# A nanobody against a Methanobrevibacter DnaJ domain-containing protein

The nanobody covered a mostly helical surface of its target, a DnaJ domain-containing protein from Methanobrevibacter. Exposed leucine, methionine and tyrosine side chains lay there among charged and polar ones.

Target sequence: MSIIISPEFKKLKNELSDLILIHHELLLQICPNIEREYLLNFGSLEYELYRKDVKLSMLKRKLQLIRIQINNEEEIDIELIDEIVEEEFSKYKENIKKHMDELNGAMEEQHVRFLSKKDTKRLKLIYKQCVLKLHPDLNPNLSDREKDLFIEITEAFKNGNLNALESLYYFVPNRKVEFESEIERLQELIEYEENEIAKIKEKYPYNKKELLLNDNEIYEYKVMLNNLITQFDDDIQRCIDEINLI

Starting nanobody sequence: DVQLVESGGGLVQPGGSLRLSCAASGFTSSIDAMGWFRQAPGKEREFIGAINWRSGSTYYAVSEKGRFTISRDNSKNTLYLQMNSLRPEDTAVYYCAALQILPPHFPPGAEMYWGQGTLVTVSS

All structures and outcomes here were computed predictions, untested by experiment. Numbering is sequential along each chain and follows no antibody scheme.

At the start, the binder's framework met target E220, V223, M224 and N227, with binder R45 forming a salt bridge to E220. CDR2 lay near target Q231, while CDR3 spread from target M224 to E46, H99 and Y204. Each variant was built on the baseline, the best design up to that point.

## 1. L99W and A110N

Both replacements fell in CDR3. Binder L99 had rested against target M224 and L225, and the backbone of A110 had hydrogen-bonded to target E46, K208 and Y221.

Predicted binding showed a large loss relative to the starting design, which remained the baseline. The variant could not be placed reliably on the target. Either larger side chain might have crowded a close-fitting site.

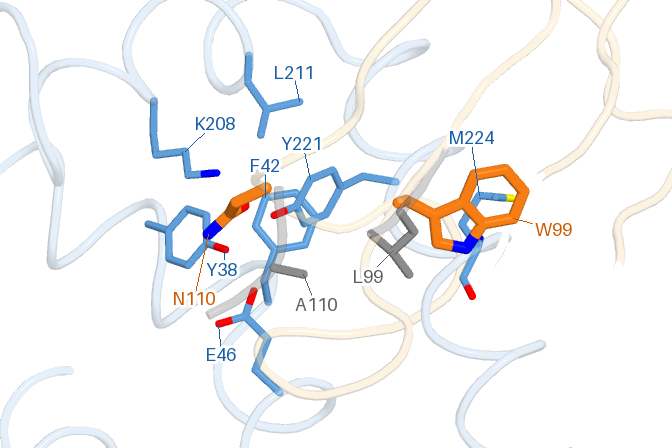
L99W and A110N laid onto the earlier pose near target E46, K208, Y221 and M224, with old side chains gray, new ones orange and target residues blue. Throughout, dashed lines are the polar contacts of just the one model drawn; the discussion ignores those that don't recur across predictions.

## 2. G35P

Proline replaced binder G35, a CDR1 residue that had only grazed target M224.

Relative to the baseline, G35P was predicted to strongly disfavor complex formation, and it was dropped. No dependable binding geometry emerged. So faint a contact hardly explained the loss; more plausibly, proline, with its ring and missing amide hydrogen, distorted the local backbone.

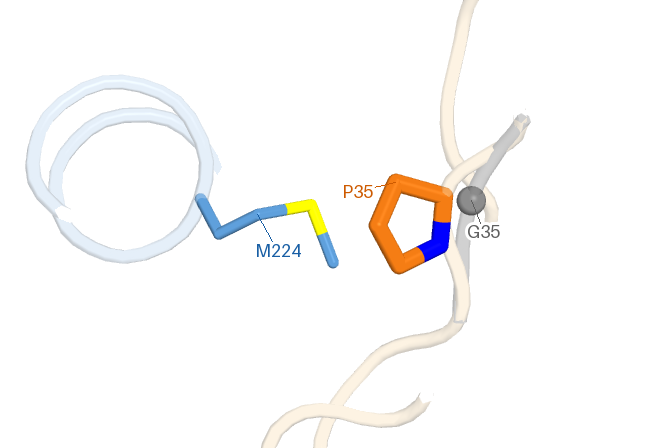
G35P laid onto the earlier pose beside target M224.

## 3. Y59S, P107Y and M112R

In CDR2, binder Y59 had lain against target N227 and T230. In CDR3, P107 had touched target Y204, and M112 had nestled among target E220, Y221 and M224.

Given these replacements, the binder was expected to bind worse, so the baseline stood. Its position on the target was uncertain. Losing an aromatic contact, enlarging a loop residue or bringing a charge against target M224 could each have contributed.

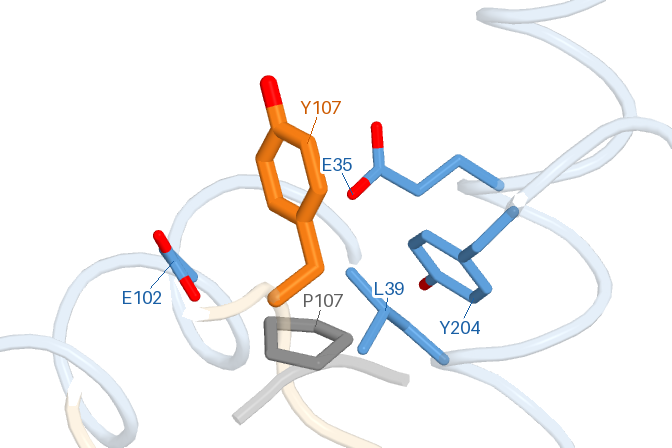
P107Y with target E35, L39, E102 and Y204.

## 4. L99Y and H105Q

Tyrosine replaced binder L99, the neighbor of target M224 and L225. Glutamine replaced H105, a CDR3 residue with no consistent partner.

The modelled complex was far less stable, and neither replacement was kept. There was no trustworthy pose to inspect. As with tryptophan, I suspected that an aromatic ring was too bulky at binder position 99, although neither ring had been introduced alone.

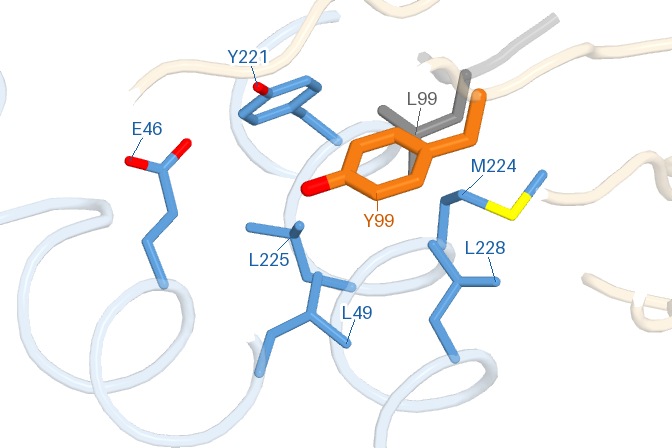
L99Y among target Y221, M224, L225 and L228.

## 5. M112L

Binder M112, which had sat against target E220, Y221 and M224, became leucine.

This variant was predicted to bind more tightly and became the baseline. L112 kept the same neighbors and added a backbone hydrogen bond to target Y221. Elsewhere, binder S57 reached target Q231, while binder Y59 lost target T230 and binder I101 lost target L49 and L228. Leucine preserved the hydrophobic character and may have seated this version of the loop better, but the mixed contact changes offered no clear explanation.

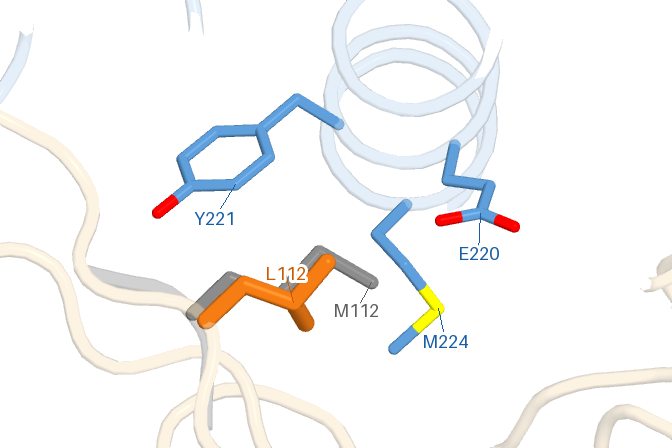
M112L beside target E220, Y221 and M224.

## 6. N52S

Serine replaced binder N52, which had leaned on target Q231 from CDR2.

The computed result was a large loss of binding against the baseline, and asparagine stayed. The variant found no well-defined position on the target. Serine is also polar but shorter, so the reach or hydrogen-bonding pattern of the amide probably mattered.

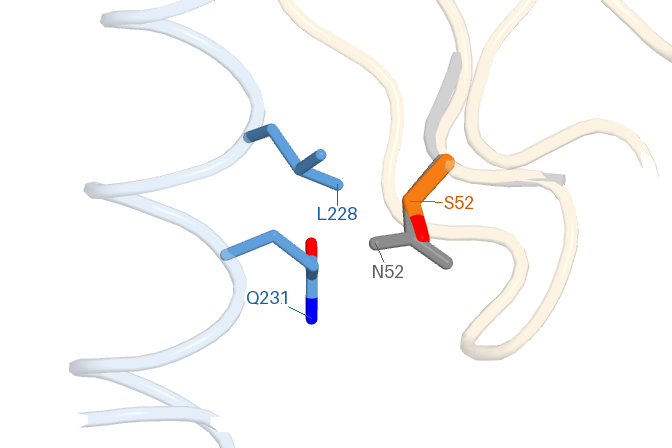
N52S laid onto the earlier pose near target L228 and Q231.

## 7. D32S, F106K and P107G

Binder D32, in CDR1, had brushed target L228. In CDR3, F106 had rested on target H99 and E102, and P107 on target Y204.

Together the replacements were predicted to strongly favor complex formation, and all three entered the baseline. The new residues made only glancing contacts: S32 with target L228, K106 with target E102 and G107 with target Y204. However, binder L99 and I101 both gained target L228, and I101 also reached target F232. Binder S57 lost target Q231, and binder A110 lost its hydrogen bond to target K208.

A more flexible loop may have let the hydrophobic residues settle in. Removing an acid and adding a lysine may also have suited this acid-rich surface, but no replacement could be credited individually.

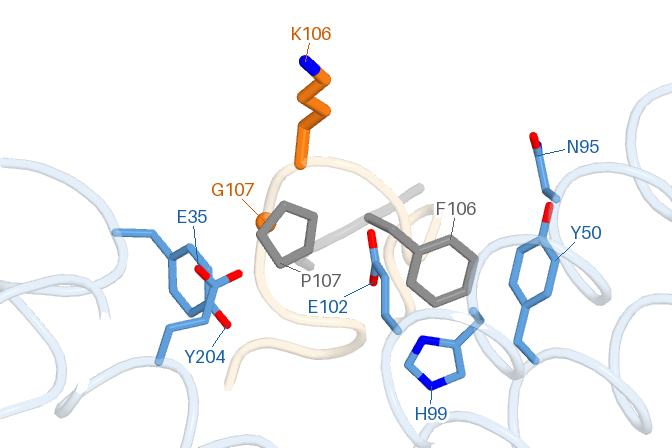
F106K and P107G with target H99, E102 and Y204.

## 8. G35E, I101H and A110M

Binder G35 had skimmed target M224, and binder I101 had fitted against target L49, Y50, D53, L228 and F232. Binder A110 had touched target E46, with backbone hydrogen bonds to it and to target Y221.

With these replacements, the nanobody was expected to bind far worse, and none was retained. No reliable arrangement was found. A charge near target M224, a polar ring in a largely hydrophobic patch and extra bulk beside target E46 were all plausible causes.

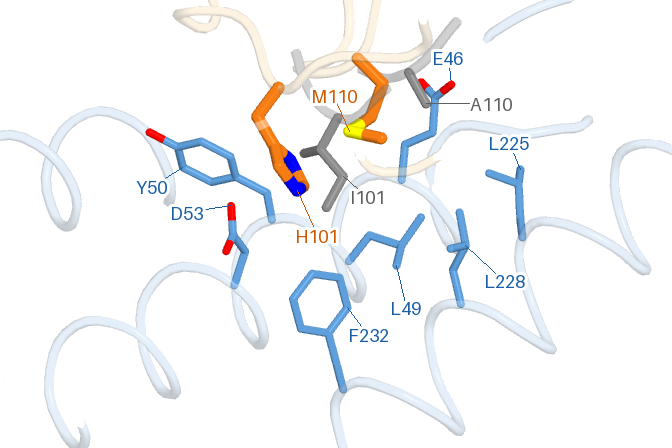
I101H and A110M among target E46, L49, L228 and F232.

## 9. N52D

Aspartate replaced binder N52, which in this baseline had contacted target L228 and Q231, with a backbone hydrogen bond to the latter.

The predicted complex was much less stable, so the baseline was unchanged. D52 sat close to target D235. Backbone hydrogen bonds appeared from binder K106 to target E102 and from binder A110 to target Y38, while binder W114 lost target E220. Charge repulsion probably contributed, but neutral serine had also fared badly, suggesting a need for the amide itself.

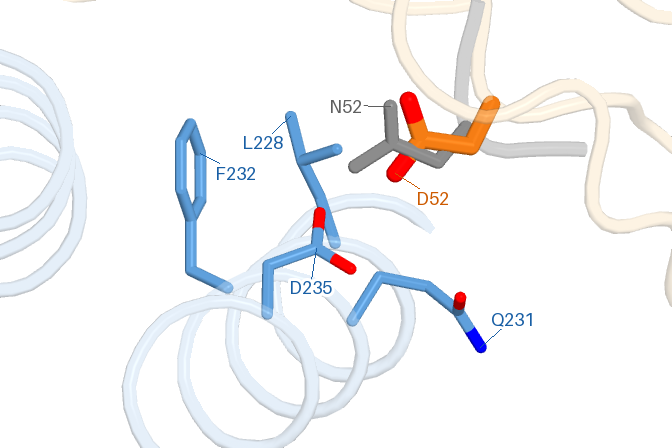
N52D with target L228, Q231, F232 and D235.

## 10. H105G and G109L

In CDR3, binder H105 had made faint contact with target N95 and E102, and binder G109 had offered just a backbone hydrogen bond to target E46.

The prediction was for tighter binding, and both replacements were carried forward. G105 had no regular partner, whereas L109 kept the hydrogen bond and lay against target E46, Y50 and H99. Binder E44, P104 and P108 lost contacts with target N216, H99 and K208, respectively. Leucine plausibly covered surface that glycine had left bare, though added flexibility at binder position 105 could also have helped.

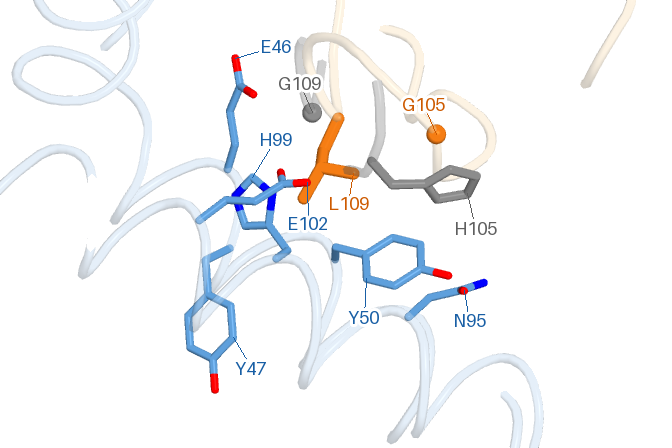
G109L and H105G with target E46, Y50, N95, H99 and E102.

## 11. L112M

Binder L112, now resting on target Y221 and M224, was returned to methionine.

Predicted binding came out about level with the baseline, which kept its leucine. M112 touched the same residues and also target E220. Either hydrophobic side chain apparently fitted, so leucine's earlier advantage may have depended on the surrounding loop.

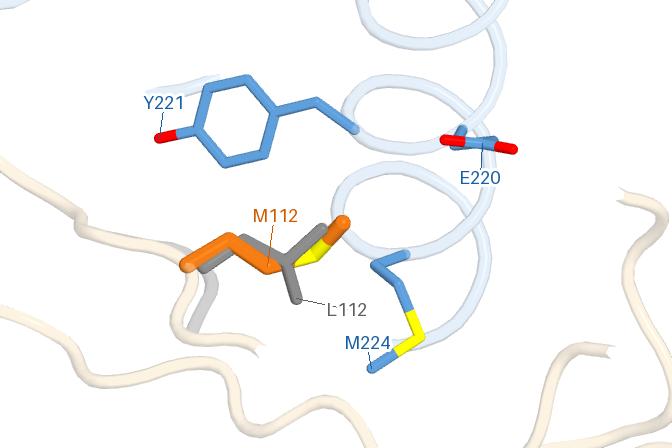
L112M beside target E220, Y221 and M224.

## 12. L102F, L109N and A110Y

In CDR3, binder L102 had no persistent contact, while L109 had covered target E46, Y50 and H99. Binder A110 had touched target E46 and hydrogen-bonded to target Y221.

The combination was computed to strongly disfavor complex formation and was set aside. F102 remained unengaged, and N109 only grazed target E46 and H99, losing the backbone hydrogen bond to E46. Y110 kept alanine's contacts and extended to target L49 and L225, while binder I101 lost target L49, D53 and F232. Tyrosine may have displaced I101, compounding the loss of leucine's packing, but these effects were not separated.

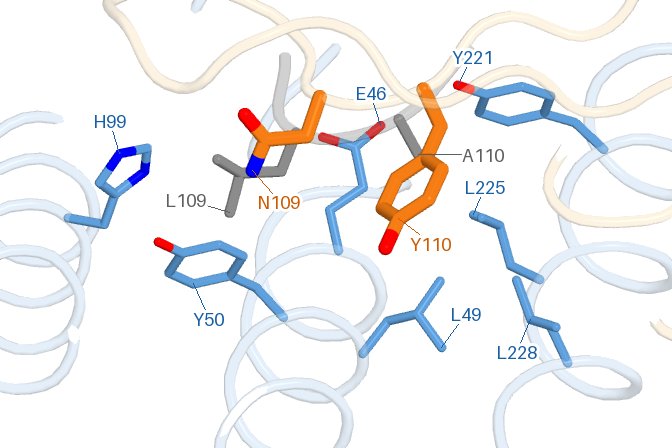
A110Y and L109N among target E46, L49, H99, Y221 and L225.

## 13. L102F

Binder L102, with no lasting partner on the target, became phenylalanine on its own.

Given this replacement, the binder was expected to bind worse, and leucine stayed. F102 brushed target Y50, and binder A110 gained packing against target Y221. These contacts did not explain the decline. It was smaller than in the preceding variant, suggesting that L109N, A110Y or both had done additional harm.

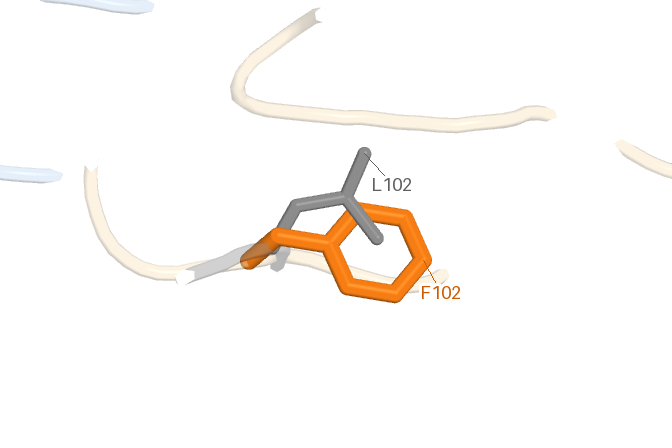
L102F, with no target residue near enough to be drawn.

## 14. L109F

Phenylalanine replaced binder L109, which had lain against target E46, Y50 and H99.

The modelled complex was far less stable, and the baseline was retained. F109 kept the backbone hydrogen bond to target E46 and still touched E46 and H99, but exchanged target Y50 for L39, G43 and E102. The ring apparently could not sit where leucine had, and its new contacts did not seem to compensate.

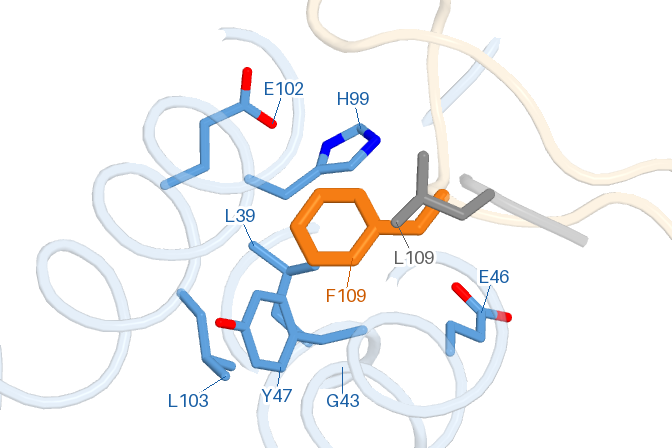
L109F among target L39, G43, E46, H99 and E102.

## The resulting design and the target's preferences

The best design was variant 10, carrying D32S, H105G, F106K, P107G, G109L and M112L. It was predicted to bind far better than the start, with a confidently modelled interface.

Final sequence: DVQLVESGGGLVQPGGSLRLSCAASGFTSSISAMGWFRQAPGKEREFIGAINWRSGSTYYAVSEKGRFTISRDNSKNTLYLQMNSLRPEDTAVYYCAALQILPPGKGPLAELYWGQGTLVTVSS

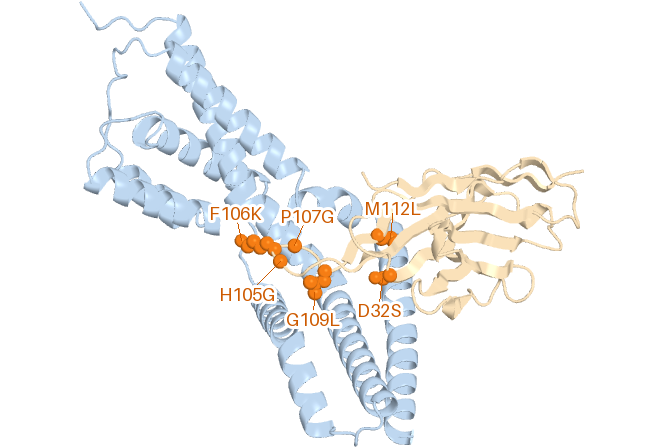
The whole final complex, with the target pale blue, the binder pale orange and side chains that differ from the start as orange spheres.

The predictions favored medium-sized aliphatic side chains in CDR3: L99 on target M224, L225 and L228; I101 on target L49, D53 and F232; L109 on target E46, Y50 and H99; and leucine or methionine at 112 on target Y221 and M224. In CDR2 they favored N52 against target Q231. Binder F37, F47 and W114 supplied framework packing, and binder R45, R54 and E111 formed salt bridges to target E220, D53 and K208, respectively, although none of these was varied. Binder S32, K106 and G107 were favored as a group.

On the evidence of single replacements, the predictions disfavored proline at binder position 35, serine or aspartate at 52, and phenylalanine at 102 or 109. Combined replacements argued more tentatively against aromatics at 99, histidine at 101 and side chains larger than alanine at 110. Overall, the modelled surface preferred closely fitting aliphatic residues, with small neighbors leaving them room, over added aromatic bulk.